Designing a minibinder for a bacterial HxlR-type helix-turn-helix protein

Target sequence: MDITDSAFCPRYHRAVEVIGKRWTGAILRAMLLDVTRFADLRSVVPGLSDRMLTERLKELQDEGIVERIVHAETPVRIEYRLTEKGHELHDAVYALSRWADRWIPLEIST

Starting binder, 67 residues: SDEMLDKLKEFAKEYDIDIEEEEIEEFAENEEFRIIFESFMENGLDEENLDDFYEAFMYFEILLEEQ

A model of the two together, with the target as the first chain:
Amino acid sequence: MDITDSAFCPRYHRAVEVIGKRWTGAILRAMLLDVTRFADLRSVVPGLSDRMLTERLKELQDEGIVERIVHAETPVRIEYRLTEKGHELHDAVYALSRWADRWIPLEIST
Amino acid sequence: SDEMLDKLKEFAKEYDIDIEEEEIEEFAENEEFRIIFESFMENGLDEENLDDFYEAFMYFEILLEEQ
């Protein structure tokens, strides 16, 4: 069955429900720029709390987009890395960023 | 009887980690958490790995809440 024959595309809808949650797009964009450490991800996304970042990363891990890696170093080191599935979001994130640069005004205050 | 459980309670207090005693017992039963915690205990905390230490507690607290 070719879902492109329908105005409603279930797989597209689910993808948007996953990556369109609050903060998720910003986290993915940072990770596509090779930010892998929890503290660094928090620092590059303004207003993101530790709790929210952890929840979003766990959700992305459950979707197979992100993997949490515990390195057996001295002491252990923890990284979050995009999987192959996650890296394939590059073009979608880039296209959305270009669309946003054209159409979304920058709000400076409120 | 679990010496790790006592150390975990002590560290949670020392590092001001907001965790309930029942959750501490659940953490001590999790194999991955034990491996991570033992690594930090054996090798110590420094300014570069402290964020990973706090991340571990937050991660497993969320796992518990999902159950």

The target is an HTH hxlR-type domain-containing protein, possibly one domain of it. The site combines a helical face, including F38, R51, T54 and K58, with strands bearing R68, I78 and Y80 and a loop bearing P75 and V76. The binder meets it with helices 3 and 4. All structures and binding effects here are computed, and none are measured. Each variant alters the binder and is compared with the parent, the best design so far.

1. What happens with E32W and F40V in helix 3 and Y59N in helix 4? Predicted binding is much weaker, and the variant cannot be placed reliably. In the parent, E32 forms a salt bridge with target R68, F40 rests on the target loop, and Y59 lies against target K58 and R68. Losing a charge pair and two packing rings may be too much at once.

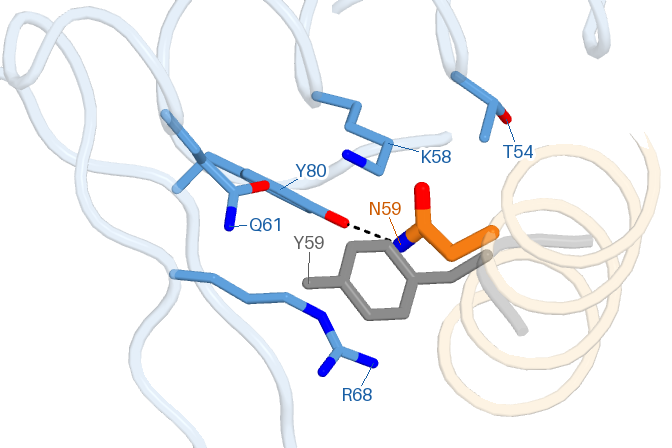
Y59N near target K58, Q61 and R68, with the old side chain gray, the new one orange and target residues blue. These views use one predicted model apiece and draw its polar contacts as dashes; the text goes by what most predictions agree on, which may be fewer bonds.

2. How do E55A, M58L and Y59W, all in helix 4, fare? Predicted binding is about the same, so the parent stays. Alanine gives up the salt bridge to target R68 and hydrogen bond to target Y80, keeping only target F38. Leucine trades target R51 for D50, while the larger tryptophan ring adds target T54, L57 and Y80. Gains and losses may cancel.

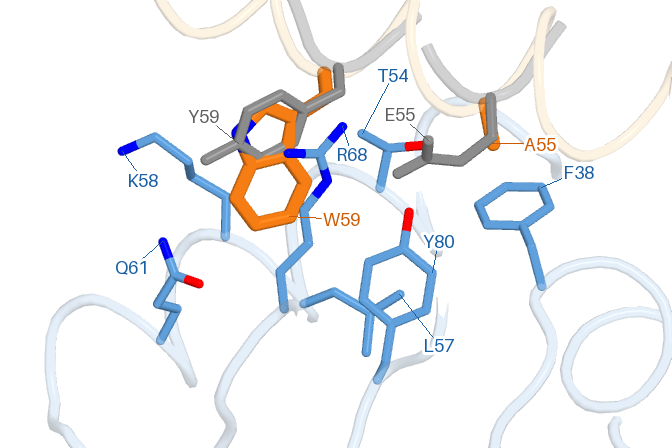
Y59W and E55A with target F38, L57, R68 and Y80.

3. What about E32G and I36Y in helix 3 with D52Y in helix 4? The result is far weaker predicted binding, with no dependable model of the complex. The parent's D52 pairs with target R37 and hydrogen-bonds to the backbone of target I78. Tyrosine lacks its charge, glycine cannot bridge to target R68, and a ring at 36 might crowd target V70.

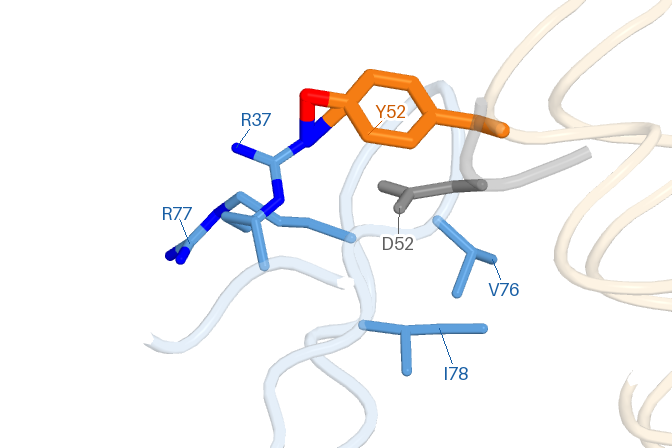
D52Y beside target R37, R77 and I78.

4. Where do D52E, Y59M and E66I lead? Predicted binding is much weaker, and the docking is uncertain. These helix 4 substitutions lengthen the acid facing target R37, remove the ring beside target R68, and erase the charge paired with target K58. Any of them could be responsible.

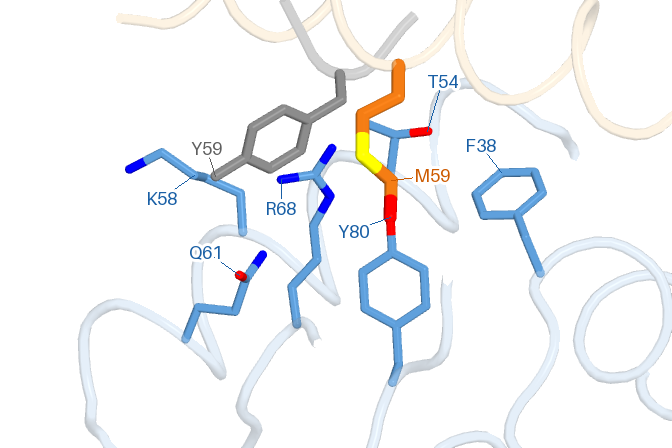
Y59M near target K58, Q61 and R68.

5. What follows from E32L, F40K and E55Q? Again predicted binding is far weaker, without a trustworthy pose. Both glutamates that paired with target R68 become neutral, and a lysine replaces the ring on target P75 and V76. Shedding negative charge plausibly suits this arginine-rich surface poorly.

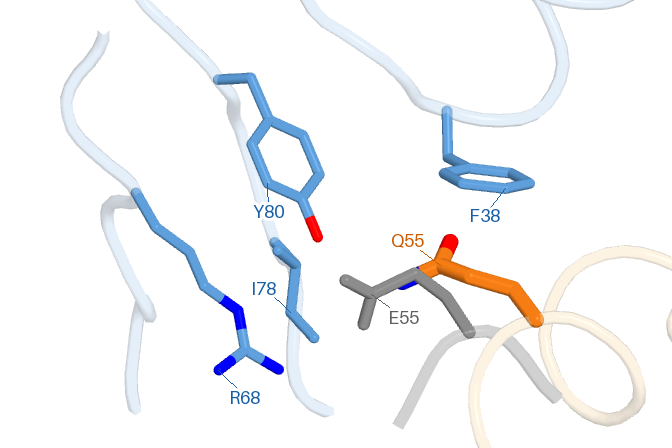
E55Q with target F38, R68 and Y80.

6. How does the binder respond to I35M, M58L and E61Q? Predicted binding is stronger, and this variant becomes the parent. In helix 3, M35 brushes target V70 and V76, where isoleucine had no lasting contact. In helix 4, L58 shifts from target R51 to D50 while keeping T54, Q61 grazes target R51, and the binder's Y54 gains packing against target D50. A snugger fit may explain the gain.

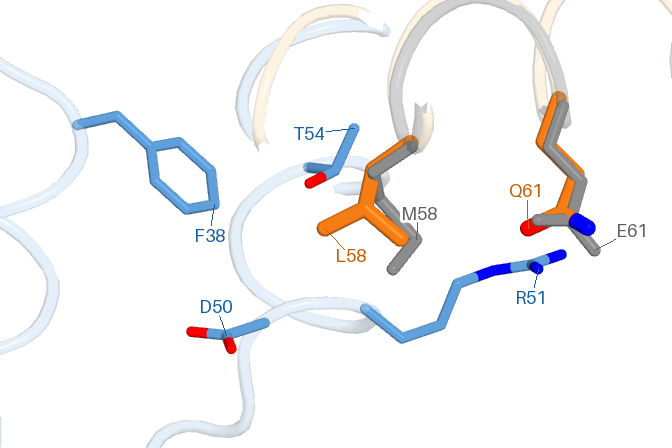
M58L and E61Q near target D50, R51 and T54.

7. What do N49V, L58K and Q61S do to helix 4? They give much weaker predicted binding and no reliable placement. N49 touched target P75, and L58 lay on target D50 and T54. Lysine brings a positive charge near target R51, a possible cost despite the neighboring acid, while serine shortens the reach toward that arginine.

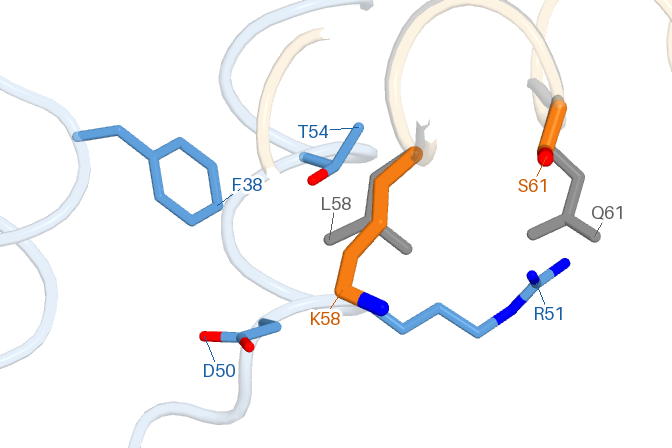
L58K and Q61S near target D50, R51 and T54.

8. And D52A, E55D and E66Q? Predicted binding is weaker. The binder's D55 keeps the glutamate's contacts, but A52 loses both the salt bridge to target R37 and the backbone hydrogen bond to target I78. Q66 only skims target K58, and the binder's F40 leaves the target loop. The lost charge pairs are a likely cost.

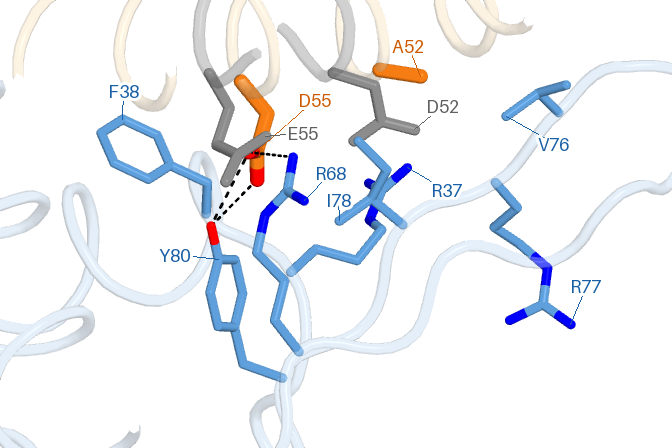
E55D and D52A with target R37, R68, I78 and Y80.

9. What comes of N49Q, Q61P and L63A? Binding is predicted to be far weaker, and the complex is poorly defined. Proline lacks the backbone hydrogen a helix needs, so it may distort helix 4. Alanine also trims the side chain that met target K58, and glutamine lengthens the one at target P75.

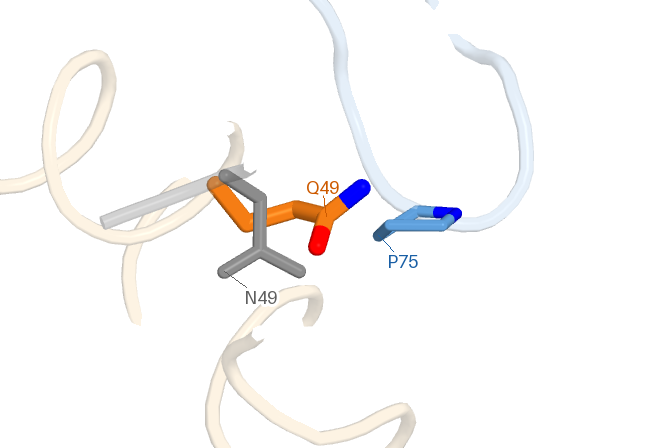
N49Q beside target P75.

10. How do M35L, E55A and L63E compare with the parent? Predicted binding comes out weaker. L35 loses its light touch on target V70 and V76, and A55 retains only target F38. E63 exchanges packing on target K58 for a salt bridge, while the binder's D52 stops packing on target I78. The new charge pair apparently does not repay these losses.

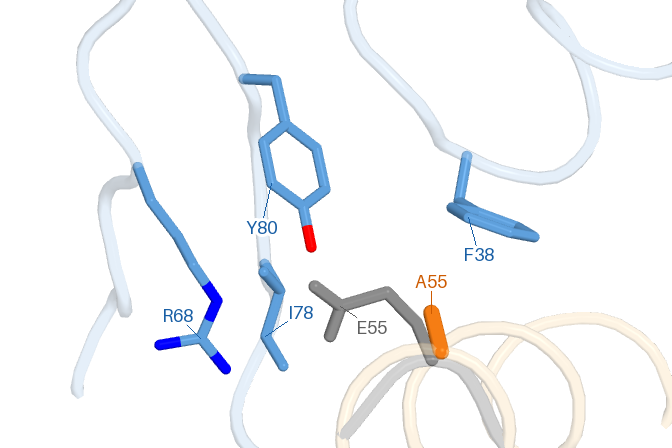
E55A with target F38, R68, I78 and Y80.

11. What is the effect of F40N, Y54N and E66M? Predicted binding is much weaker. N40 no longer reaches the target loop, and N54 scarcely meets target D50, which tyrosine both packed against and hydrogen-bonded. M66 still lies on target K58 but cannot pair with its charge. The binder's D52 also loses its backbone hydrogen bond, suggesting a broadly loosened interface.

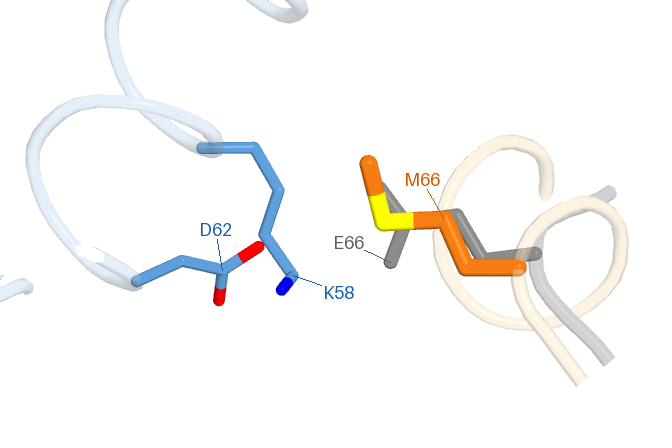
E66M near target K58 and D62.

12. What if helix 4 carries E55R, Y59E and I62V? The variant has far weaker predicted binding and no credible pose. Arginine replaces an acid paired with target R68, inviting repulsion. Glutamate removes the ring over target K58 and R68, and valine shortens the side chain against the target helix.

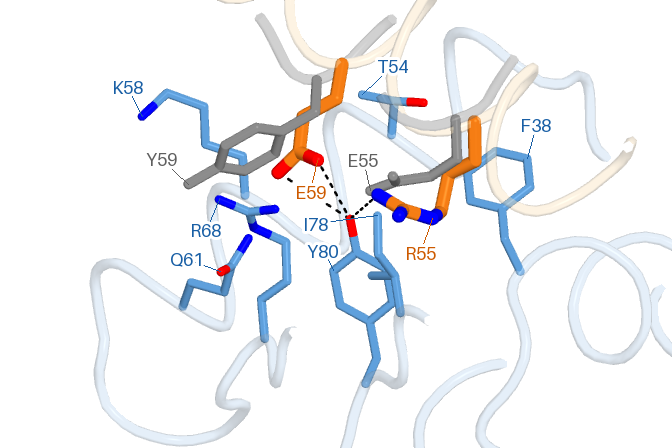
E55R and Y59E with target K58, R68 and Y80.

13. How do I19V, N49V and Y59W turn out? Predicted binding is stronger, making this the new parent. V19 sits in a loop off the interface, and V49 keeps the contact with target P75. W59 gives up tyrosine's hydrogen bond to target Q61 but spreads across target T54, L57, K58, Q61, R68 and Y80, probably burying more surface. Helix 3 also resettles, with M35 packing on target A72 and V76 as F40 leaves the loop.

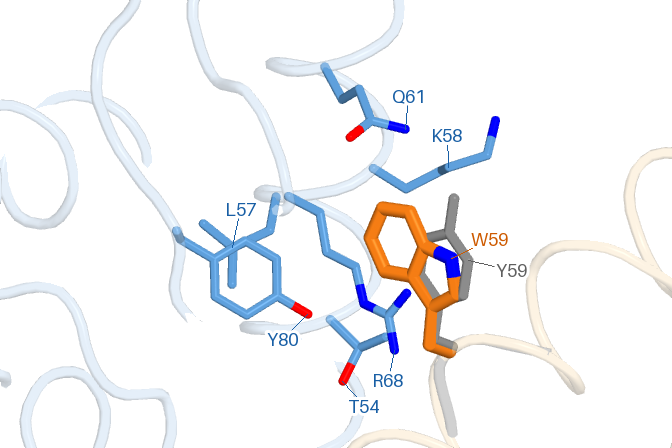
Y59W among target T54, L57, K58, Q61, R68 and Y80.

14. What about I24A and F27M in helix 2, with D46N in a loop? Predicted binding is weaker. None has a steady target contact before or after, yet M35 loses target A72 and V76, and I36 moves from target I78 to V70. Altered packing within the binder may shift helix 3.

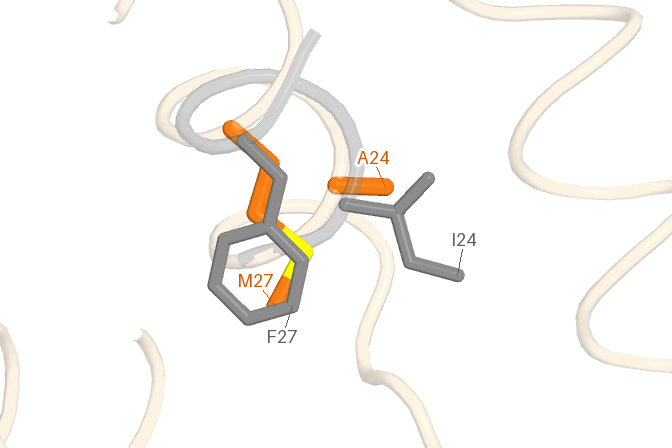
I24A and F27M, with no target residue close enough to draw.

15. Where do D2E, E55A and I62V leave the design? Predicted binding is stronger, and all three carry forward. E2, in helix 1, is off the interface. A55 keeps only target F38, V62 releases target E55 while holding R51, T54 and K58, and the binder's D52 gains target R77. Alanine at 55 has now appeared in neutral, weaker and stronger variants, so its effect may depend on its neighbors, and contacts alone do not explain this gain.

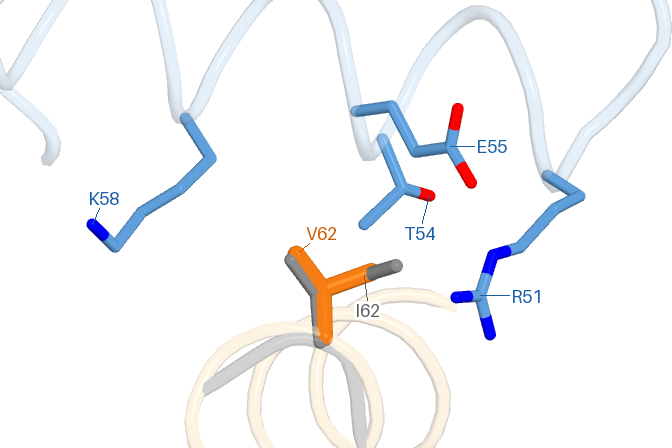
I62V against target R51, T54, E55 and K58.

16. What happens with K7E, E29S and F53L, in helices 1, 2 and 4? Predicted binding is much weaker, although none directly engages the target. The binder's M35, D52 and Y54 lose packing on target V76, R77 and F38, respectively. Perhaps F53 supports the fold behind the interface, but that is an inference.

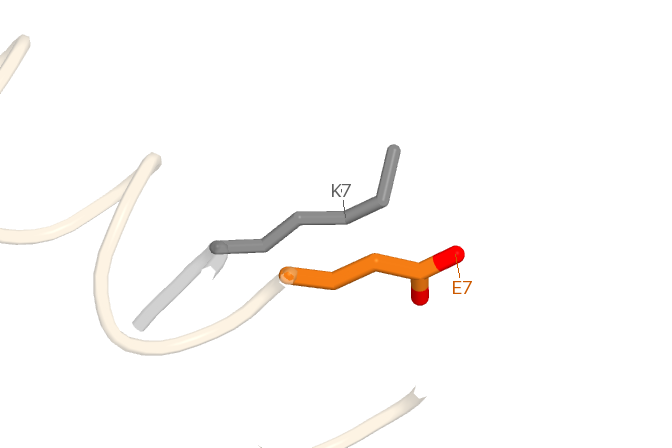
K7E, with no target residue near enough to show.

17. How do D52E, A56V and E65T fare in helix 4? They yield far weaker predicted binding. E52 keeps the salt bridge to target R37 but loses its packing and backbone hydrogen bond at target I78, suggesting that length matters as well as charge. V56 only brushes target I78, and T65 forfeits the salt bridge to target R51.

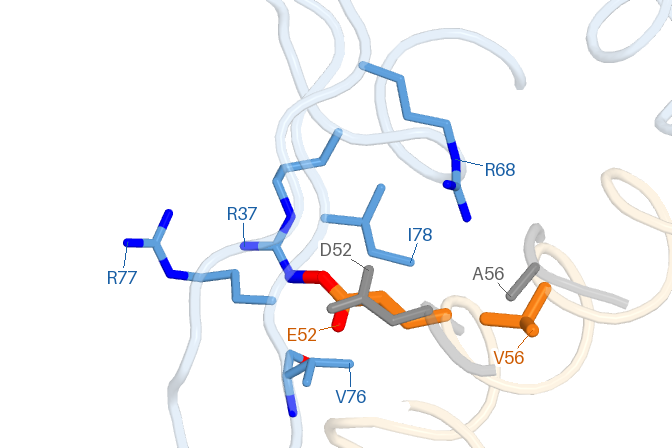
D52E and A56V near target R37, R68, R77 and I78.

18. And K9L, E22D and N30D? Predicted binding is essentially unchanged, and the parent is kept. These positions in helix 1, helix 2 and a loop make no sustained target contact in either form, and the interface stays as it was.

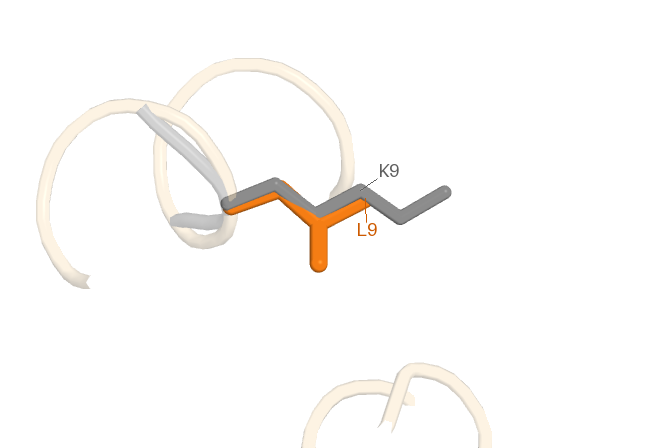
K9L, with no target residue within drawing range.

19. What results from Y54N, W59F and L63N? Predicted binding is much weaker. N54 loses target F38 and the hydrogen bond to target D50, while F59 no longer reaches target L57, Q61 or Y80. N63 adds a hydrogen bond to target K58, which seemingly cannot make up for the reduced aromatic surface on helix 4.

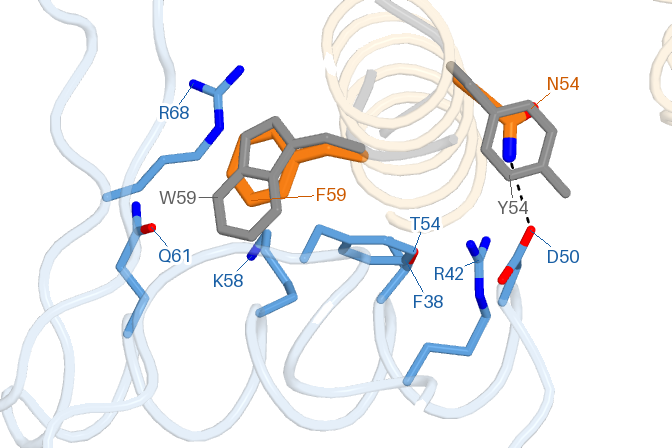
W59F and Y54N with target F38, D50, K58 and R68.

The best design is variant 15, with far stronger predicted binding than the start and a confidently modelled interface. It carries D2E, I19V, I35M, N49V, E55A, M58L, Y59W, E61Q and I62V.

Final sequence: SEEMLDKLKEFAKEYDIDVEEEEIEEFAENEEFRMIFESFMENGLDEEVLDDFYAAFLWFQVLLEEQ

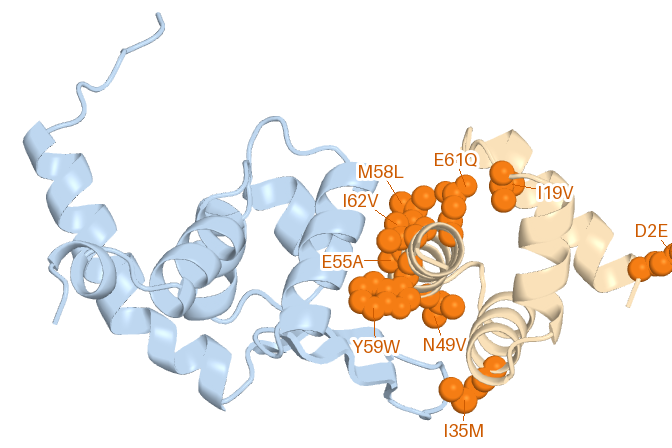
The final complex, with the target pale blue, the binder pale orange and side chains that differ from the start as orange spheres.

What does this target want from a binder? Substitutions always came in threes, so each preference is inferred. The predictions favor a largely nonpolar center on helix 4: tryptophan at 59 spanning the target's helix and strands, tyrosine at 54 against target F38 and D50, and leucine at 58, valine at 62 and leucine at 63 along the target helix. Alanine can suffice at 55 beside W59.

Around that center, they favor acids facing the target's positive charges: a short aspartate at 52 for target R37 and the I78 backbone, and glutamates at 32, 65 and 66 for target R68, R51 and K58. The binder's Q61 also hydrogen-bonds to target R51, while M35, S39, N43 and V49 hold the target loop.

The predictions argue against removing those acids, shrinking the rings at 40, 54 or 59, adding positive charge at 55 or 58, and placing proline in helix 4. They also favor keeping I24, F27 and F53, which may support the interface without touching the target.